The starting design was a nanobody (VHH) modelled against a halobacterial output domain-containing protein from Halosimplex.

Target sequence: MSTTTPGHSDDSQPPSESVVSSVAAHKGVDQVALPPLYEALDPDALDALFSTPDGTGGRVTFDYAGCTVECASDGSVDVRDAAV

Starting design: EVQLVESGGGLVQPGGSLTLSCAASGSTSIIEASAWYRQAPGKKRELVAGIMRGGPTAYMDSVKGRFTISRDNAKNSVYLQMNSLRAEDTAVYYCAAFVPVAPGVNRMYWGQGTLVTVSS

All structures were computed, and every judgment of binding came from a prediction about the interface, not a measurement. Numbering runs sequentially along each chain, without an antibody scheme.

The binder's Met52 (CDR2), Phe98 and Met108 (CDR3) and framework Leu47 covered a mostly helical, largely hydrophobic stretch of the target from Leu41 to Phe50. Alongside, CDR2 followed a target strand, with Pro56 on target Phe62, Ala58 on target Val60, and Tyr59 pairing backbones with target Arg59. Framework Asp61 formed a salt bridge with that arginine.

The first step, E32H in CDR1, left the ranking about level. Glu32 had rested against target Asp42 despite their like charges, and histidine kept the contact while adding a hydrogen bond. This seemingly better match brought no clear benefit, so the start remained the working design.

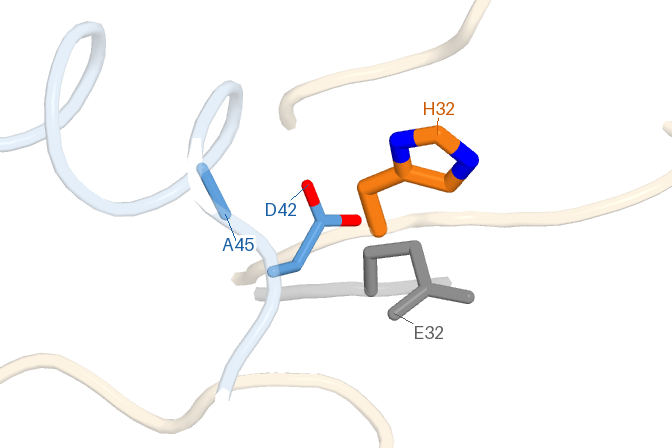
E32H beside target Asp42 and Ala45, with the old side chain gray, the new one orange and target residues blue. Each close-up shows one of several predicted models, with close polar atoms joined by dashes; a bond that most other predictions lack is treated as absent in the text.

A58Y in CDR2 gave a large predicted loss. The alanine methyl had sat against target Val60, and with tyrosine the binder could not be placed reliably. The ring probably needed more room than the strand allowed.

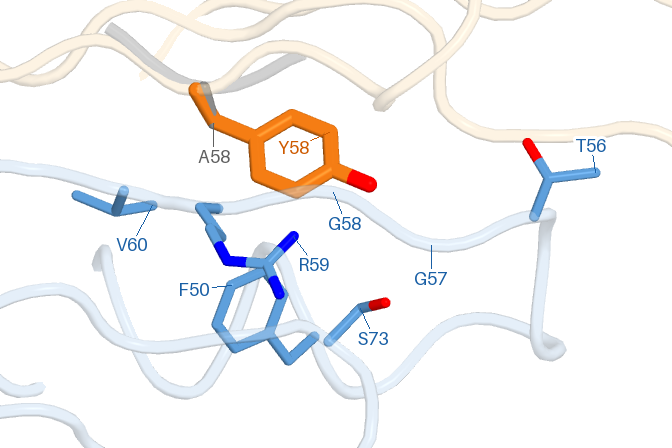
A58Y among target Phe50, Thr56 to Val60, and Ser73.

T57P, also in CDR2, ranked far worse. Thr57 had only grazed target Arg59, Val60 and Thr61, yet the variant had no dependable binding position. Proline restricts the backbone and lacks an amide hydrogen, either of which might have upset this segment.

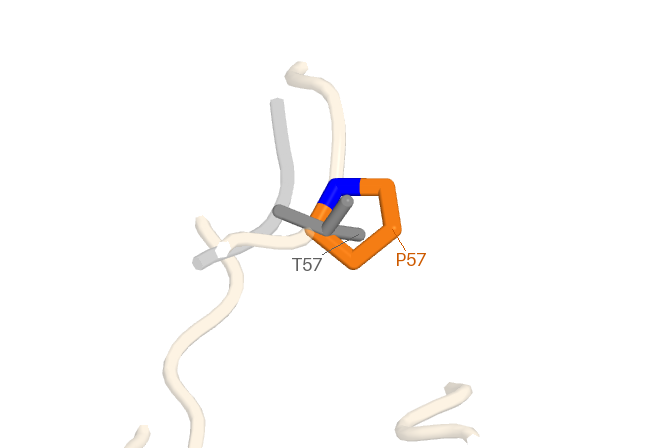
T57P, with the variant laid onto the earlier design's pose.

G54R made a better predicted binder. Glycine had offered no lasting contact from this part of CDR2, whereas arginine hydrogen-bonded to the backbone of target Tyr38 and lay against Ala40. Its reach apparently extended the interface, and it entered the working design.

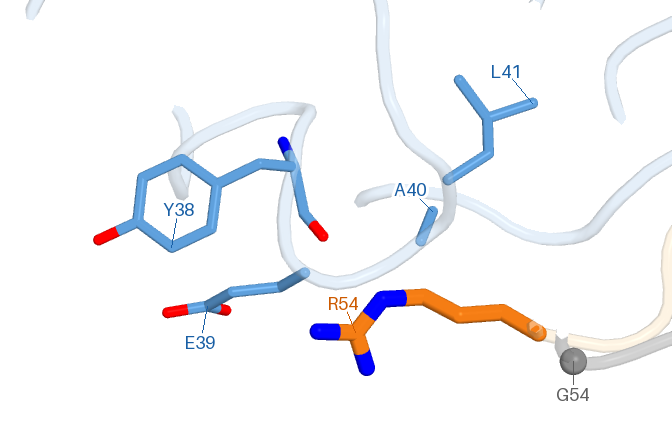
G54R with target Tyr38, Glu39, Ala40 and Leu41.

Y59D/P100N/M108F ranked worse. Asp59 preserved the backbone bond to target Arg59, and Phe108 covered target Ala48 as methionine had. Asn100 gave up a faint touch on target Asp42, while binder Pro56 gained target Val60. These small differences did not explain the loss.

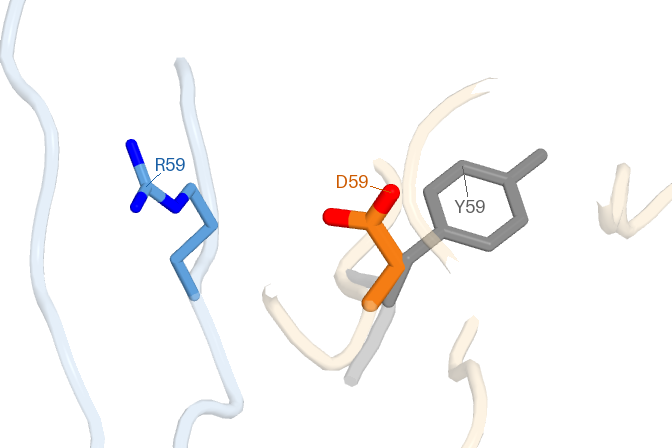
Y59D next to target Arg59.

A33L in CDR1 brought a predicted gain and was kept. Alanine had scarcely reached target Ala45 and Leu49, and leucine settled against both, although binder Met52 lost its contact with Leu49. The longer nonpolar side chain likely filled space over the helix.

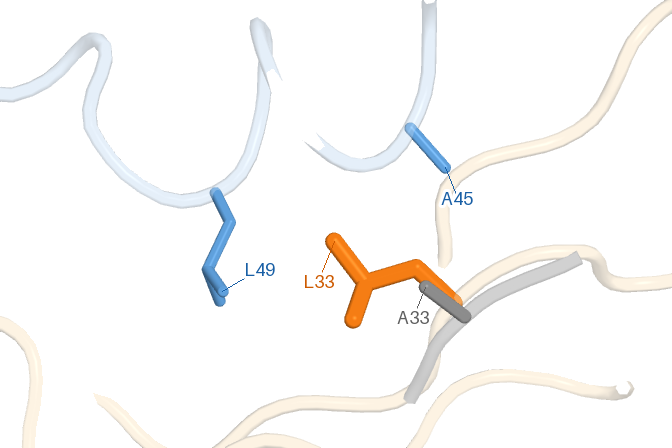
A33L with target Ala45 and Leu49.

With M52I, the design was a poorer predicted binder. Methionine had spanned target Leu41, Ala45 and Leu46, but isoleucine retained only Leu41, perhaps because it is shorter and branches near the backbone. New contacts from binder Leu33 to target Ala48 and binder Pro56 to target Val60 evidently did not compensate.

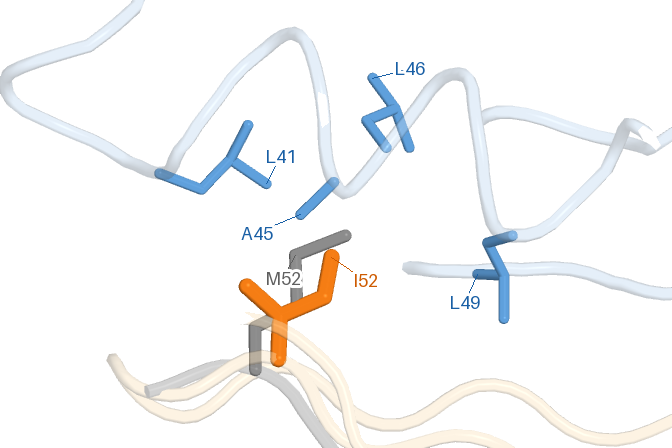
M52I among target Leu41, Ala45, Leu46 and Leu49.

G50P/Y59N/N106M produced a large predicted loss, and the binder shifted on the target. Pro50 pressed on target Leu49, which glycine had hardly met, and Asn59 lost the backbone pairing with target Arg59. Met106 lay against target Asp44 and Ala45 without asparagine's hydrogen bond to Asp44. Binder Glu32, Met52 and Phe98 also shed contacts, and no single substitution could be blamed.

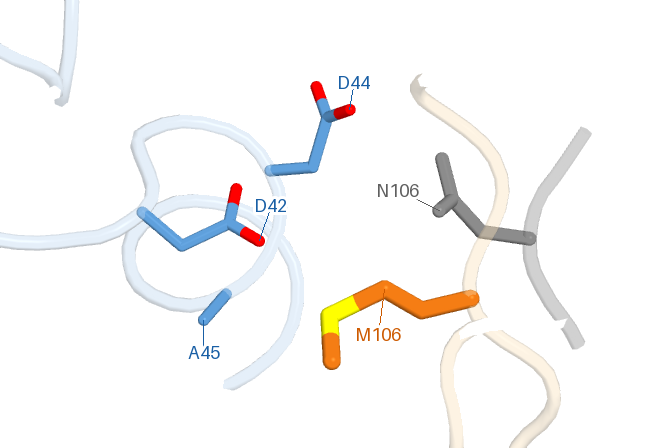
N106M near target Asp42, Asp44 and Ala45.

M52F/T57I/N106R ranked far better and became the working design. Phe52 kept methionine's contacts and added target Leu49, while Ile57 skimmed the strand as threonine had. In CDR3, Arg106 replaced a hydrogen bond to target Asp44 with salt bridges to Asp42 and Asp44. Fuller hydrophobic packing and complementary charge were both plausible contributors, but this step did not separate them.

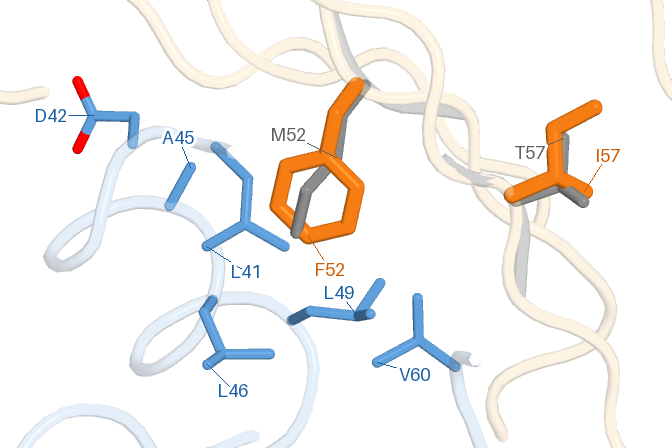
M52F and T57I with target Leu41, Asp42, Ala45, Leu46, Leu49 and Val60.

A predicted loss followed R54I. Arg54 had by then lain along target Tyr38, Glu39 and Ala40, bonding to the Tyr38 backbone. Isoleucine, whose side chain cannot donate a hydrogen bond, merely brushed Ala40, again suggesting that reach and polarity mattered here.

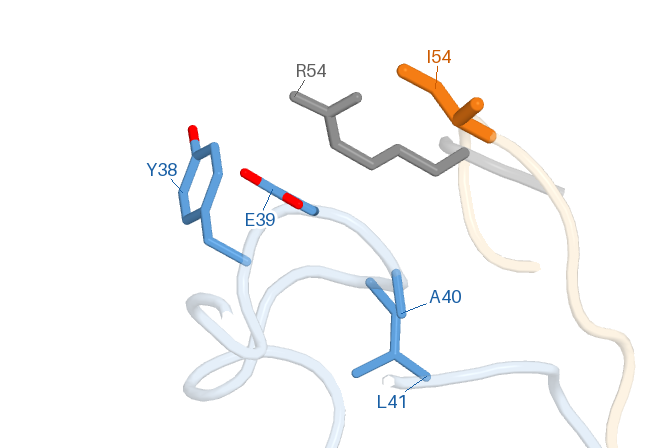
R54I beside target Tyr38 to Leu41.

I57P made a much poorer predicted binder. Light contact with target Arg59, Val60 and Thr61 dwindled to Val60 alone, while binder Arg54 came off target Ala40 and binder Pro56 off target Leu41. As with T57P, a distorted CDR2 backbone seemed the likely cause.

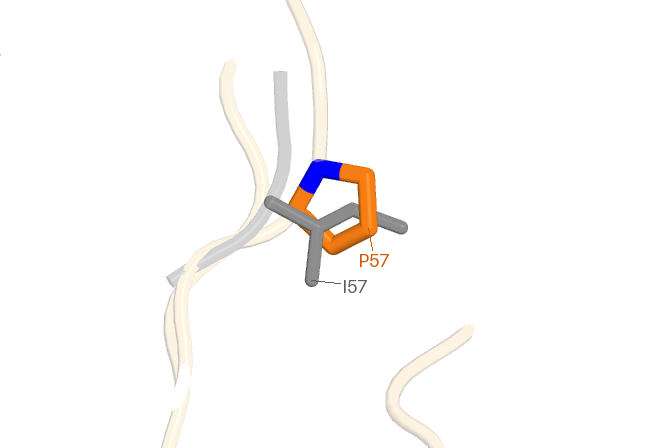
I57P, with no target residue close enough to be drawn.

E32D ranked worse. Glu32 had hydrogen-bonded to target Tyr38 and leaned on both Tyr38 and Asp42. The shorter aspartate lost those contacts but stayed near Asp42, apparently keeping the repulsion without the interactions that offset it.

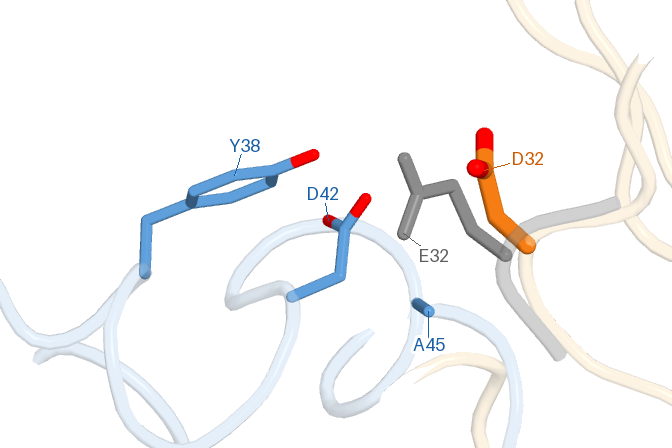
E32D with target Tyr38, Asp42 and Ala45.

For L33F/F52W/R54H, the predicted loss was large. Phe33 kept leucine's partners, and Trp52 added target Val60 and Asp42, bonding to the latter's backbone. His54, however, held none of arginine's contacts, and framework Tyr37 and Leu47 let go of target Leu49 and Phe50 respectively. The bulkier rings may have propped the framework away, though their effect was entangled with the removal of Arg54.

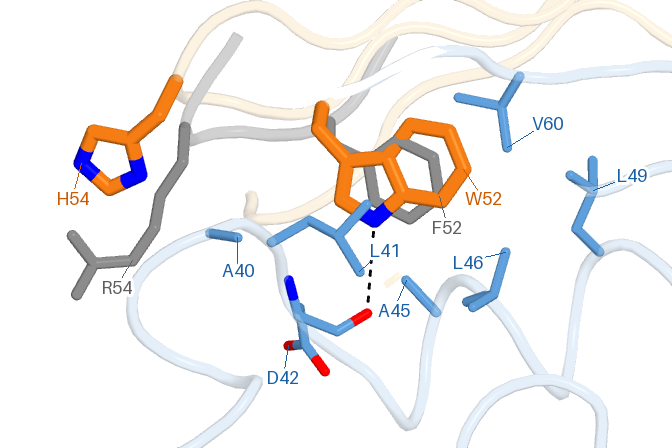
F52W and R54H with target Ala40 to Asp42, Ala45, Leu46, Leu49 and Val60.

F52L yielded a poorer predicted binder. Where phenylalanine had covered target Leu41, Ala45, Leu46 and Leu49, leucine reached only Ala45, and binder Arg54 lost its bond to target Tyr38. This isolated change suggested that the patch needed the ring's breadth as well as its hydrophobicity.

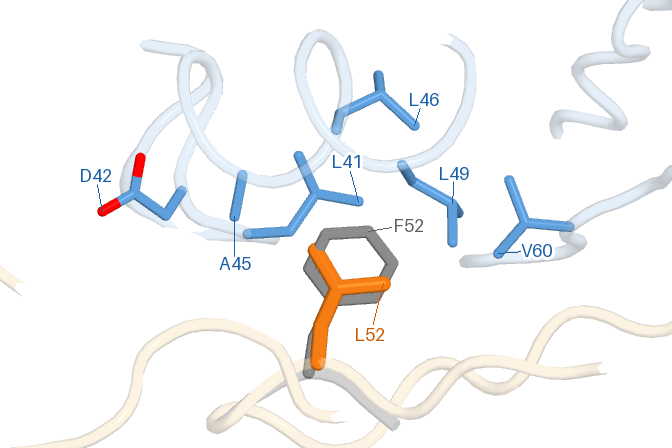
F52L among target Leu41, Asp42, Ala45, Leu46, Leu49 and Val60.

The L33N variant ranked far worse. Asparagine stayed on target Ala45 and hydrogen-bonded to Asp42, but both it and binder Leu47 lost target Leu49. A polar amide probably suited this nonpolar surface badly, despite new contacts elsewhere.

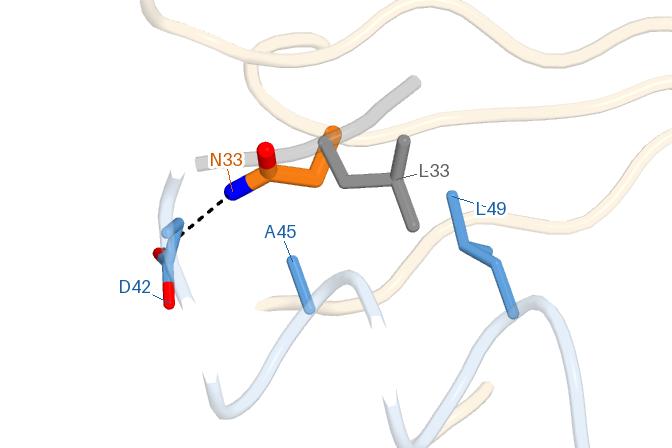
L33N beside target Asp42, Ala45 and Leu49.

L33F/P56A/R106K led to a large predicted loss. Phe33 added target Ala48, Ala56 kept target Phe62 but lost Leu41, and Lys106 preserved arginine's salt bridges. The contacts did not account for so steep a drop. Crowding by Phe33 was possible, but it was never tested alone.

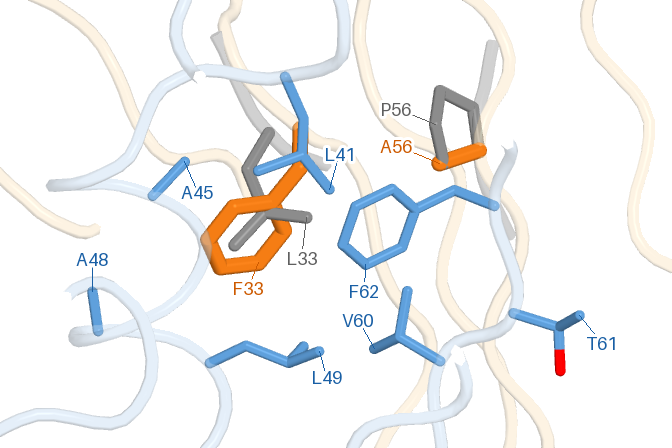
P56A and L33F with target Leu41, Ala45, Ala48, Leu49 and Val60 to Phe62.

F52M/R53L/P56Y was a far poorer predicted binder. Met52 held target Leu41 and Leu46 but not Ala45 or Leu49, and Leu53 forfeited arginine's hydrogen bond to target Tyr38. Tyr56 kept proline's partners, target Leu41 and Phe62. Thinner helix coverage and the missing bond could both have contributed.

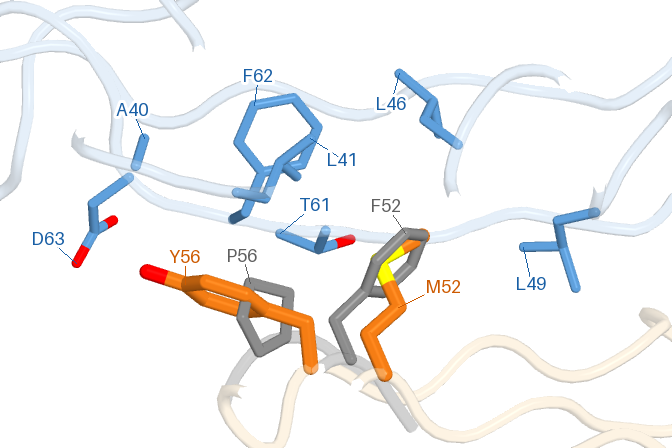
F52M and P56Y with target Ala40, Leu41, Leu46, Leu49 and Thr61 to Asp63.

F52M/A58W/F98N ranked far worse. Phe52 had covered the target's helical leucines, Ala58 its Val60, and Phe98 its Asp44, Ala45 and Ala48. The variant's placement was too uncertain for new contacts to be read. Trp58 recalled the earlier tyrosine there, but removing either phenylalanine might also have mattered.

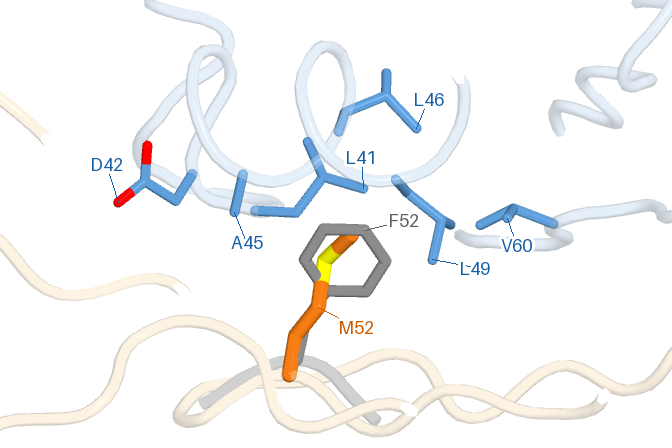
F52M with target Leu41, Asp42, Ala45, Leu46, Leu49 and Val60.

A58V caused a large predicted loss. Valine still touched target Val60, but neighboring binder Tyr59 lost its backbone bond to target Arg59. Even this modest added bulk seemed enough to wedge the strands apart.

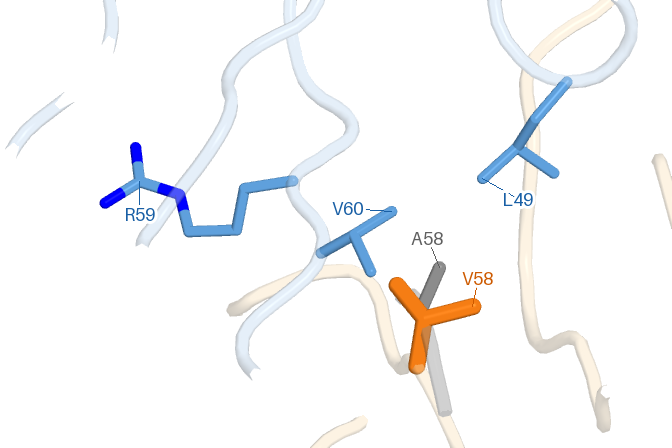
A58V beside target Leu49, Arg59 and Val60.

The best design in the series carried A33L/M52F/G54R/T57I/N106R. It ranked far better than the start, and its interface was predicted with confidence.

Final design: EVQLVESGGGLVQPGGSLTLSCAASGSTSIIELSAWYRQAPGKKRELVAGIFRRGPIAYMDSVKGRFTISRDNAKNSVYLQMNSLRAEDTAVYYCAAFVPVAPGVRRMYWGQGTLVTVSS

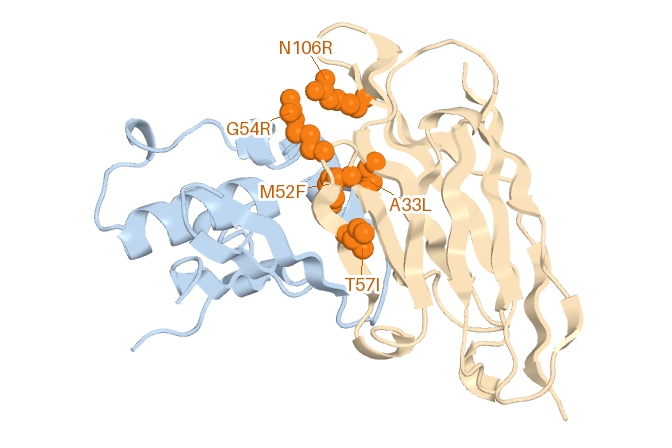
The whole final complex, with the target pale blue, the binder pale orange and side chains that differ from the start as orange spheres.

Against this target, the predictions favored well-fitted hydrophobic cover of the helix, with binder Leu33 and Phe52 accompanied by Leu47, Phe98 and Met108. Around that core they favored long polar side chains: Arg54 reaching the backbone of target Tyr38, and glutamate over aspartate at binder position 32, where histidine had ranked level in the starting design. Binder Arg106 complemented target Asp42 and Asp44, although its contribution was never isolated. Along the target strand, the preferred arrangement was a small Ala58 in the binder, with Tyr59 pairing backbones with target Arg59 and Asp61 meeting its charge.

The predictions disfavored proline at binder position 57, every larger residue tried at 58, polar asparagine at 33, branched aliphatic side chains at 52 and isoleucine at 54. Phe33 and Trp52 appeared only in combinations that ranked far worse, so the case against extra bulk over the helix remained tentative.